Client: A proline sits in a short loop between a helix and a strand of my target, a TfoX/Sxy family protein from Hyphomicrobiales. What does a nanobody need to bind around it?

The target sequence is: MDQDQADELFAAFGPVRVKRMFGGHGLYADGVMFGLVADDEIFLKAGPSNAPDFDAEGLGPFAYDTKTGRHVMTSYRRAPERALDDPDEMAAWARRSLAAAKAGKTPKPRSEKRPRKNAAE

The starting nanobody is: QVQLQESGGGLVQPGGSLRLSCAASGFRTLEAYLYWVRQAPEKGLEWVSTIQKYQSNAYYKDSVKGRFTVSRDNAKNTLYLQMNSLKPEDAAQYYCAKAYRYHEPINQGEQKDFYRGQGTQVTVSS

This is the structural model for those sequences.
């Protein structure tokens, strides 16, 4: 994803900075990462406040394979496909993800992985 | 070199109007998405509106829809924000903004996600 594509997708949300990161790109607003792009797919930050919205639409987490196995990033969930074509819809999802990301910025212990039930996720 | 300069702020009564200007240099405003953002005391930056590149289409925060209009004058390379029916909650420092391009160097000491000017103050009081 380049900056022009981000400006188009987030036009109703506000200015978003795209930063290169290992394996993809990070999406930043207000100095906070609220999303990521990997394999041309957009994933948005999910926390307790907005995870039910993703669950209601069956929007799964970001996952990738390494030499040591499959890794799942449960705090990043696929953006709904309709948001890719509708900046107002994307803005609604992005605002909830930014809020979730800001809530997670309070000092915490080391990040914990959620228990996994099955690698088929 | 991207530069943005806001002007047109001032003191108005509730229900009054102001027009903000954003003079741009180092890029063509026609070729960029441009944003209006604002900051009230002790608050973070708040998105207000966006104008699309190559188009006059714009997006607005819900609380300003119908009251604010963003426009672009390509000949002057200038972005405008017409603010009508101003309310006390609209009082803020207003900035126009452009996102950093993916490969652009970031000035040392800058922690921002976008270019902006110094801003222009809008004060709403009776």
């Amino acid at each position: 994803m380049d900056q022009d594509q981000a400006d188009e997708l987030f036009a109703a949300f506000g200015p978003v900075r795209v930063k290169r990161m290992f394996g993809g790109h990070g999406l930043y607003a207000d100095g906070v990462m609220f999303g990521l792009v990997a394999d041309d797919e957009i994933f948005l930050k999910a926390g307790p406040s907005n995870a039910p919205d993703f669950d209601a639409e069956g929007l799964g987490p970001f996952a990738y394979d390494t030499k040591t196995g499959r890794h799942v990033m449960t705090s990043y969930r696929r953006a709904p496909e309709r948001a890719l074509d509708d900046p107002d819809e994307m803005a609604a999802w992005a605002r909830r993800s930014l809020a979730a990301a800001k809530a997670g910025k309070t000092p915490k212990p080391r990040s914990e992985k959620r228990p996994r039930k099955n690698a088929a996720e | 070199q991207v530069q943005l300069q806001e002007s047109g702020g001032g003191l108005v009564q509730p229900g009054g109007s102001l027009r903000l200007s954003c003079a741009a240099s180092g890029f063509r405003t026609l070729e960029a998405y441009l944003y209006w953002v604002r900051q009230a005391p002790e608050k973070g930056l708040e998105w207000v509106s966006t104008i699309q590149k190559y188009q006059s289409n714009a997006y607005y925060k819900d609380s300003v829809k119908g009251r604010f209009t963003v426009s672009r004058d390509n000949a002057k390379n200038t972005l405008y924000l017409q603010m009508n029916s101003l309310k006390p909650e609209d009082a803020a420092q207003y900035y126009c903004a452009k996102a950093y391009r993916y490969h652009e160097p970031i000035n040392q000491g800058e922690q921002k996600d976008f270019y902006r000017g110094q801003g222009t103050q809008v004060t709403v009081s009776s």

Consultant: That is target Pro15, numbering each chain sequentially, with no antibody scheme. All structures and binding outcomes here are computed predictions, not measurements.

Client: Take Tyr35Val in the binder's CDR1. The tyrosine hydrogen-bonds to target Asp7 and rests against Gly14 and Pro15.

Consultant: Predicted binding is far weaker than for the start, and no reliable complex emerges. Valine probably cannot span helix and loop, and it has no hydroxyl to offer Asp7.

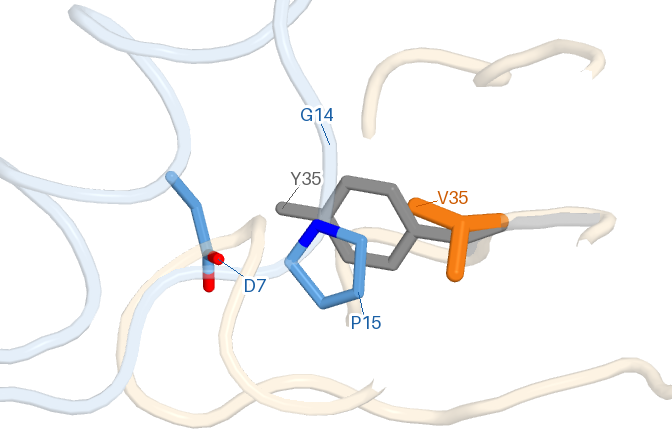
Tyr35Val laid onto the earlier pose, with the old side chain gray, the new one orange, and target Asp7, Gly14 and Pro15 blue. These views use one predicted model apiece and draw its polar contacts as dashes; the description keeps to bonds found in a majority of the models.

Client: What about Lys53Ser in CDR2? The lysine forms a salt bridge with target Asp4.

Consultant: It is predicted to be very harmful, leaving the binder's placement uncertain. A short, neutral serine presumably cannot replace the charge pairing with this acidic helix.

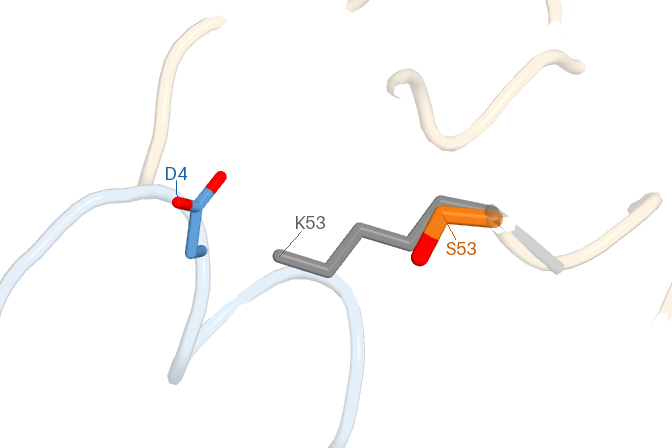
Lys53Ser overlaid on the earlier pose, beside target Asp4.

Client: And Tyr33Arg/Tyr102Pro? Tyr33 in CDR1 touches target Asp7, Glu8 and Ala11, while Tyr102 in CDR3 touches target Val18 and His25.

Consultant: The pair is predicted to impair binding. Arginine might seem suited to those acids, and proline might distort CDR3, but neither has dependable contacts and their effects cannot be separated.

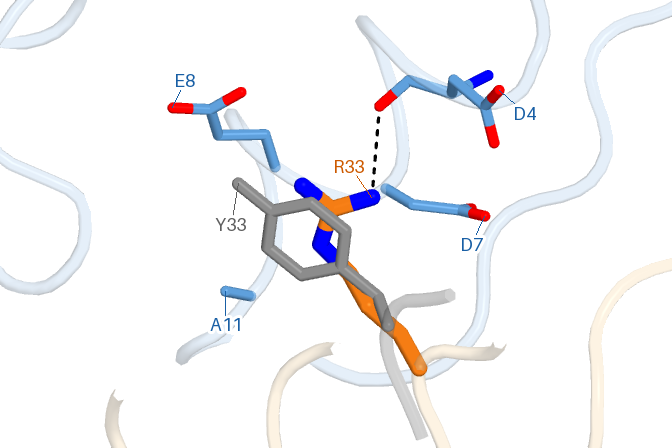
Tyr33Arg with target Asp4, Asp7, Glu8 and Ala11.

Client: Tyr59Asp replaces a CDR2 ring lying against target Ala11, Ala12 and Pro87. How does it fare?

Consultant: This variant is expected to be a much weaker binder, with no settled pose. A charged carboxylate is probably a poor cover for that nonpolar patch.

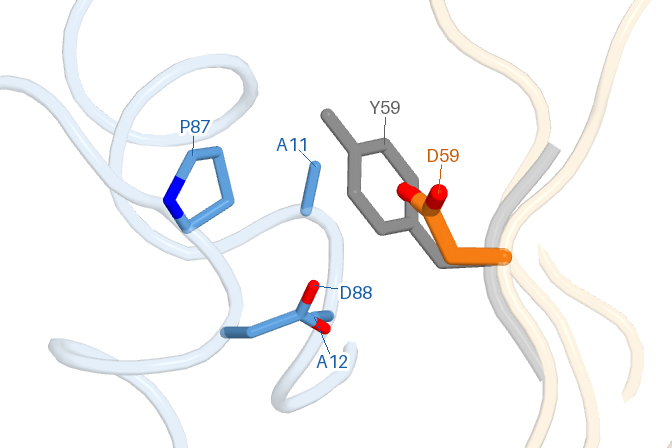
Tyr59Asp on the earlier pose, with target Ala11, Ala12, Pro87 and Asp88.

Client: Tyr59Trp/Tyr102Glu changes the ring on that patch and the one against target Val18 and His25. What happens?

Consultant: Predicted binding is much weaker, and the new contacts are uncertain. Tryptophan may be too bulky, glutamate may suit the target valine poorly, or both.

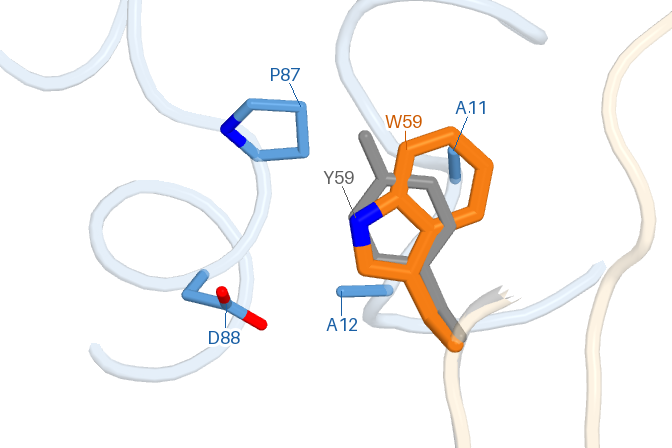
Tyr59Trp on the earlier pose, with target Ala11, Ala12, Pro87 and Asp88.

Client: What of Tyr35His, putting a different ring where tyrosine meets target Asp7, Gly14 and Pro15?

Consultant: It is predicted to bind far more weakly, without a convincing arrangement. Histidine can form hydrogen bonds but is shorter, so reach may matter as well as aromatic character.

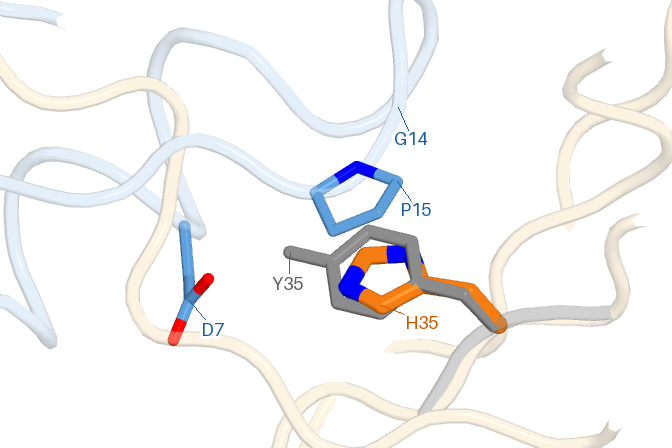
Tyr35His on the earlier pose, with target Asp7, Gly14 and Pro15.

Client: And Tyr33Arg/Tyr102Asp? These are again the tyrosines on the target's acidic helix and by its Val18 and His25.

Consultant: The combination is predicted to be very harmful, and neither residue can be placed reliably. The drop exceeds that for Tyr33Arg/Tyr102Pro, hinting that aspartate suits position 102 less than proline does, at least alongside Arg33.

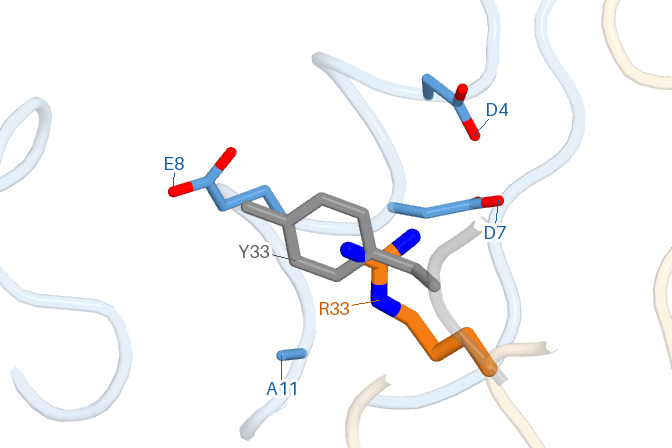
Tyr33Arg from this pair, with target Asp4, Asp7, Glu8 and Ala11.

Client: Next is Thr50Gln in CDR2. The threonine touches target Ala11 and hydrogen-bonds to its backbone.

Consultant: That is predicted to impair binding severely, with no trustworthy pose. Glutamine is polar too, but probably too long for such a close approach to the backbone.

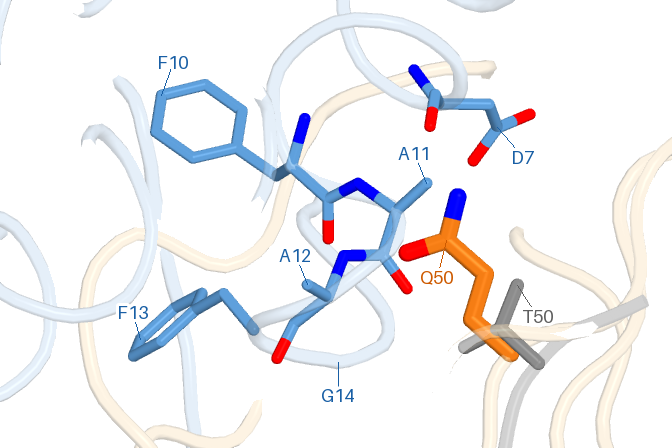
Thr50Gln on the earlier pose, with target Asp7 and Phe10 through Gly14.

Client: How about Tyr33Ser, removing the ring that lies on target Asp7, Glu8 and Ala11?

Consultant: It is predicted to bind far more tightly and replaces the start as the running best. Ser33 touches only Asp7. Elsewhere, binder Gln52 meets target Ala11, binder Arg101 meets target Gln3, and binder Lys112 gains a backbone hydrogen bond to target Arg17, although framework Val37 loses contact with target Pro15. The ring may have been keeping its neighbours from settling in.

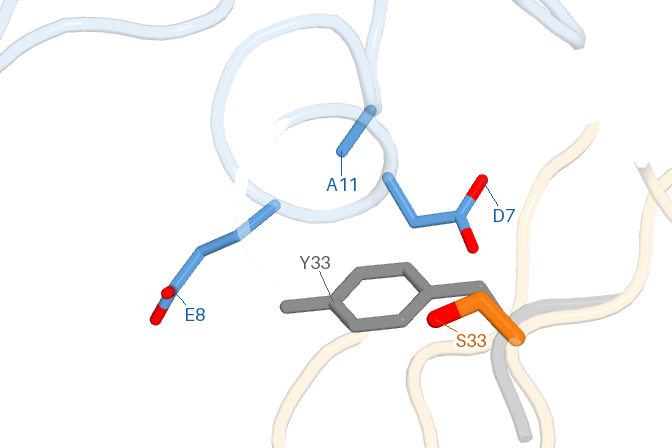
Tyr33Ser with target Asp7, Glu8 and Ala11.

Client: With Ser33 carried forward, what does Phe114Gly do? This CDR3 phenylalanine sits against target Pro15.

Consultant: Predicted binding is far weaker than for the running best, and the complex is poorly defined. Aromatic rings stack well on proline; glycine removes that surface and may also loosen the loop.

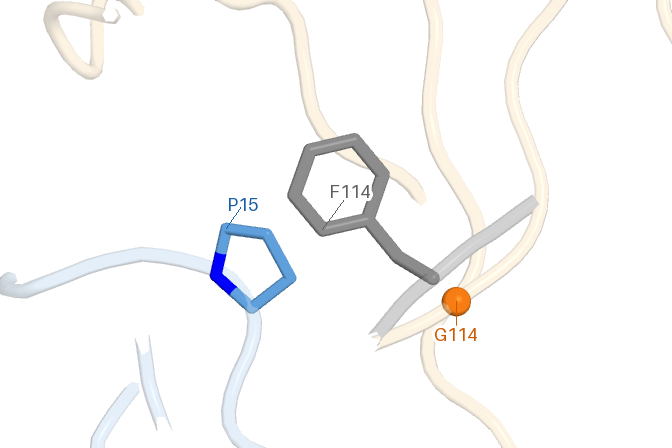
Phe114Gly on the earlier pose, beside target Pro15.

Client: And Tyr35Thr/Tyr59Ile? Tyr35 links target Asp7 with Gly14 and Pro15, and Tyr59 covers target Ala11, Ala12 and Pro87.

Consultant: Together they are predicted to be very harmful, and no clear binding mode remains. Both branched side chains probably lack the reach of the rings, though the blame cannot be divided.

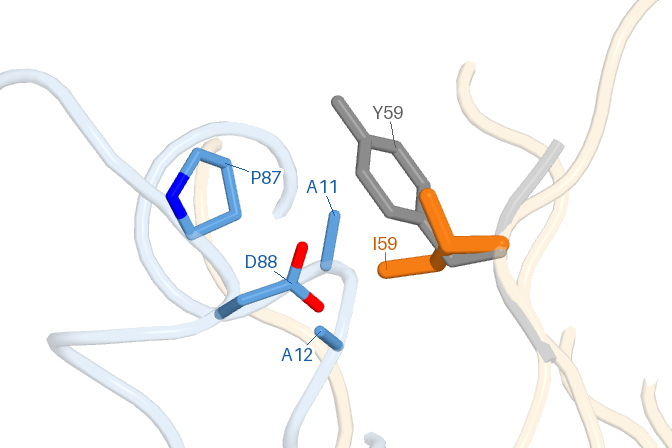
Tyr59Ile on the earlier pose, with target Ala11, Ala12, Pro87 and Asp88.

Client: Phe114Trp enlarges the ring on target Pro15. How does that compare?

Consultant: It is expected to be a weaker binder. Trp114 keeps Pro15 and adds target Ala29 and Asp30, while binder Tyr102 reaches target Arg20. However, binder Lys112 loses its backbone bond to target Arg17, and binder Asp113 no longer rests on target Tyr28 and Ala29. The larger ring seems to gain contacts at its neighbours' expense.

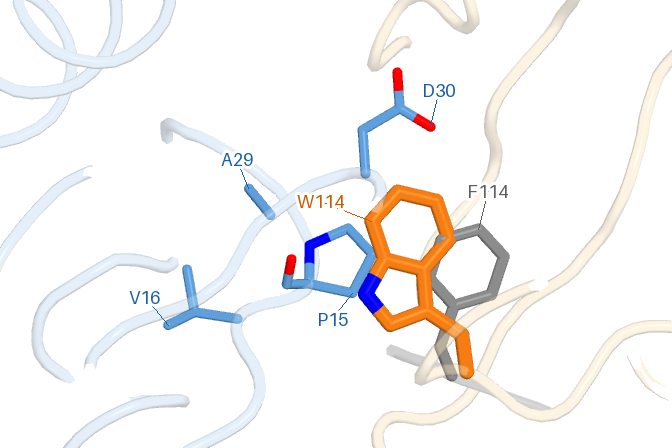
Phe114Trp with target Pro15, Val16, Ala29 and Asp30.

Client: What about Thr50Ile, at the threonine bonded to the backbone of target Ala11?

Consultant: It is predicted to bind much more weakly, with no dependable placement. Isoleucine keeps the branching but, like glutamine, is larger and lacks the hydroxyl, so either size or that bond could be decisive.

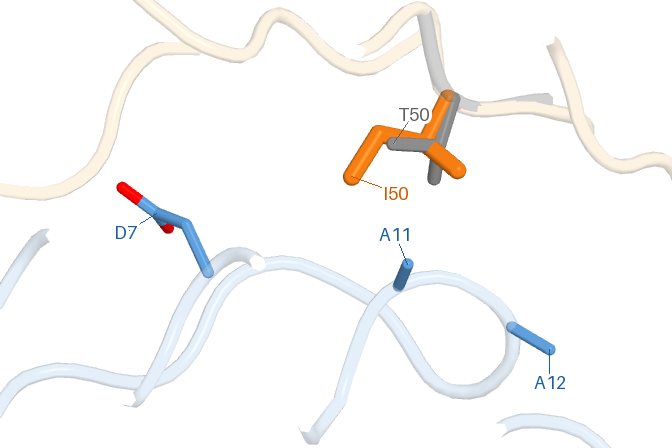
Thr50Ile on the earlier pose, with target Asp7, Ala11 and Ala12.

Client: Then Asp113Leu in CDR3? The aspartate touches target Arg17, Tyr28 and Ala29 and hydrogen-bonds to the backbone of Asp30 and Gly31.

Consultant: This mutation is predicted to impair binding greatly. Leu113 retains only the Arg17 contact. The likely cause is that a hydrocarbon side chain cannot accept hydrogen bonds from the target loop.

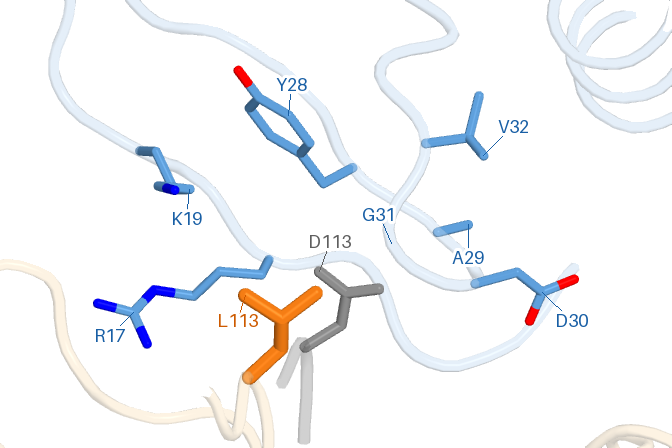
Asp113Leu with target Arg17, Lys19 and Tyr28 through Val32.

Client: Arg101Ser/Gln111His is also in CDR3. Arg101 touches target Gln3 and forms a salt bridge with Asp4, while Gln111 only grazes target Gly31.

Consultant: The pair is predicted to improve binding and joins Ser33 in the running best. Ser101 just brushes Gln3, His111 has no consistent contact, and binder Tyr102 picks up target Val18. The contacts do not readily explain a gain despite the lost salt bridge, and neither mutation can be credited alone.

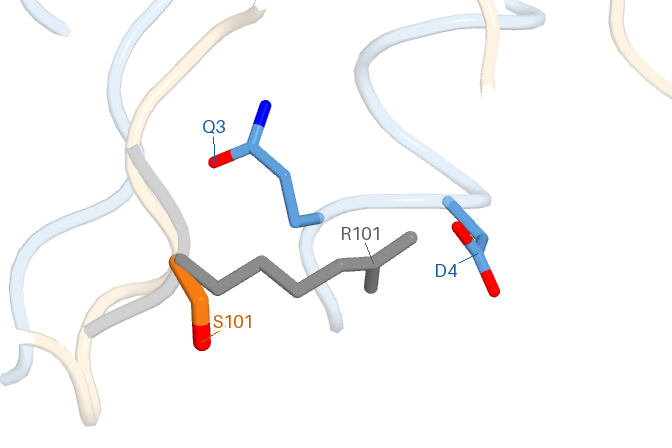
Arg101Ser with target Gln3 and Asp4.

Client: From there, what does Ser101His do to that faint contact with target Gln3?

Consultant: It is predicted to be harmful, so serine stays. Histidine makes fuller contact with Gln3, which suggests that bulk here carries a cost the extra contact does not repay.

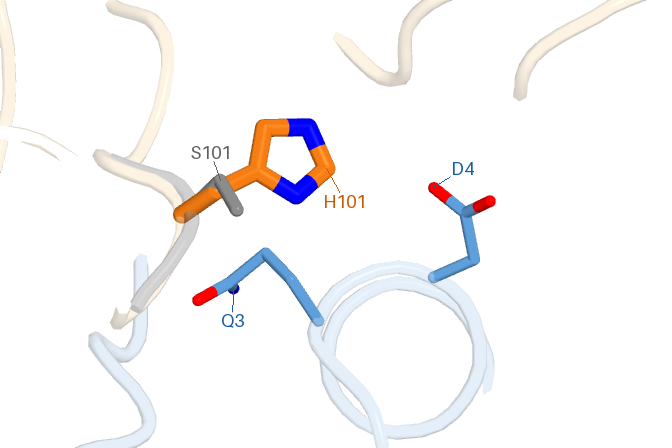
Ser101His with target Gln3 and Asp4.

Client: And Ala99Val? This CDR3 alanine touches target Gln3.

Consultant: Predicted binding is stronger, making this the running best. Val99 keeps Gln3 and reaches target Pro15 and Arg17, though binder Asp113 loses its contact with target Ala29. The two added methyl groups probably fill spare room beside the proline.

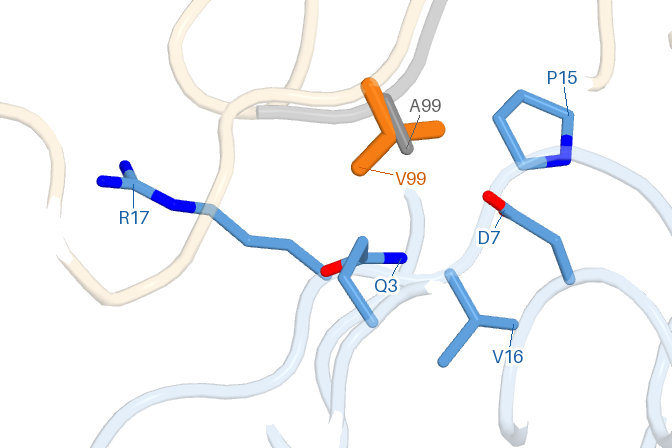
Ala99Val with target Gln3, Asp7, Pro15, Val16 and Arg17.

Client: What about Tyr35Leu/Tyr59Trp? Tyr35 still bonds to target Asp7 beside Gly14 and Pro15, and Tyr59 still covers target Ala11, Ala12 and Pro87.

Consultant: That variant is expected to be a far weaker binder, and its pose is unresolved. Leucine cannot make the hydrogen bond and tryptophan may crowd its patch, but either could be responsible.

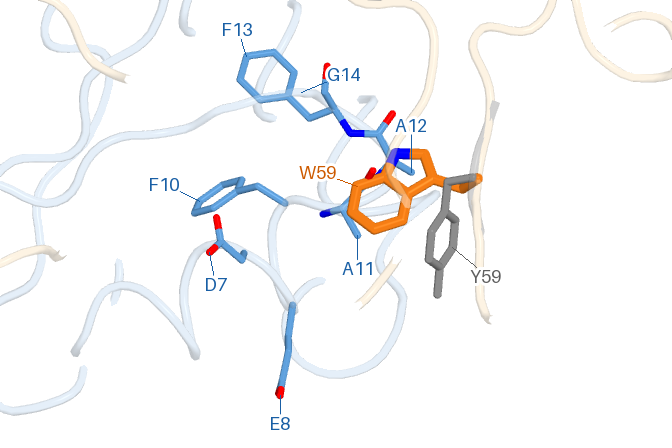
Tyr59Trp on the earlier pose, with target Asp7, Glu8 and Phe10 through Gly14.

Client: Which design comes out best overall?

Consultant: The one carrying Tyr33Ser/Ala99Val/Arg101Ser/Gln111His. It is predicted to bind far more tightly than the start, with a confidently modelled interface.

Its sequence is: QVQLQESGGGLVQPGGSLRLSCAASGFRTLEASLYWVRQAPEKGLEWVSTIQKYQSNAYYKDSVKGRFTVSRDNAKNTLYLQMNSLKPEDAAQYYCAKVYSYHEPINQGEHKDFYRGQGTQVTVSS

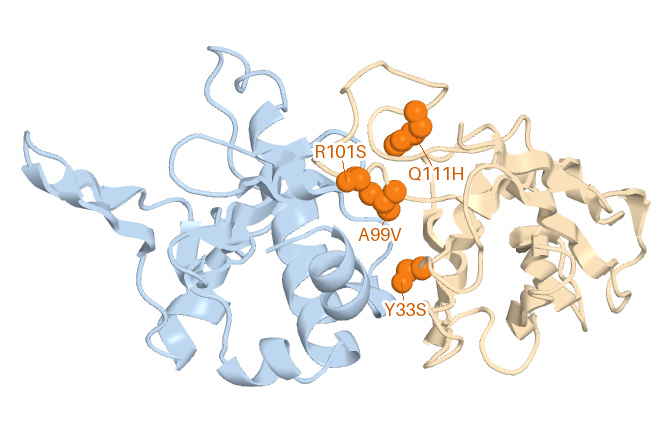
The whole final complex, with the target pale blue, the binder pale orange and side chains that differ from the start as orange spheres.

Client: So what does this target want from a binder?

Consultant: The predictions favor snug, largely nonpolar packing around target Pro15, supplied by binder Tyr35, Val37, Val99 and Phe114. Nearby, framework Trp47 covers target Ala12 through Gly14, and binder Tyr59 covers the alanines and Pro87, although no variant tests Val37 or Trp47.

They also favor polar groups of particular lengths: the Tyr35 hydroxyl for target Asp7, the small Thr50 for the backbone of target Ala11, the positive Lys53 for target Asp4, and the Asp113 carboxylate for the backbone of target Asp30 and Gly31. A small serine is preferred at binder position 33, and serine over histidine at 101.

They argue against shortening the binder's tyrosines at 35 and 59, enlarging Thr50, removing or enlarging the ring at 114, and giving up Lys53 or Asp113. Acids at 102 look unfavorable too, though only paired mutations support that. Extra contacts are a poor guide by themselves, since a larger side chain appears to help only where there is room for it.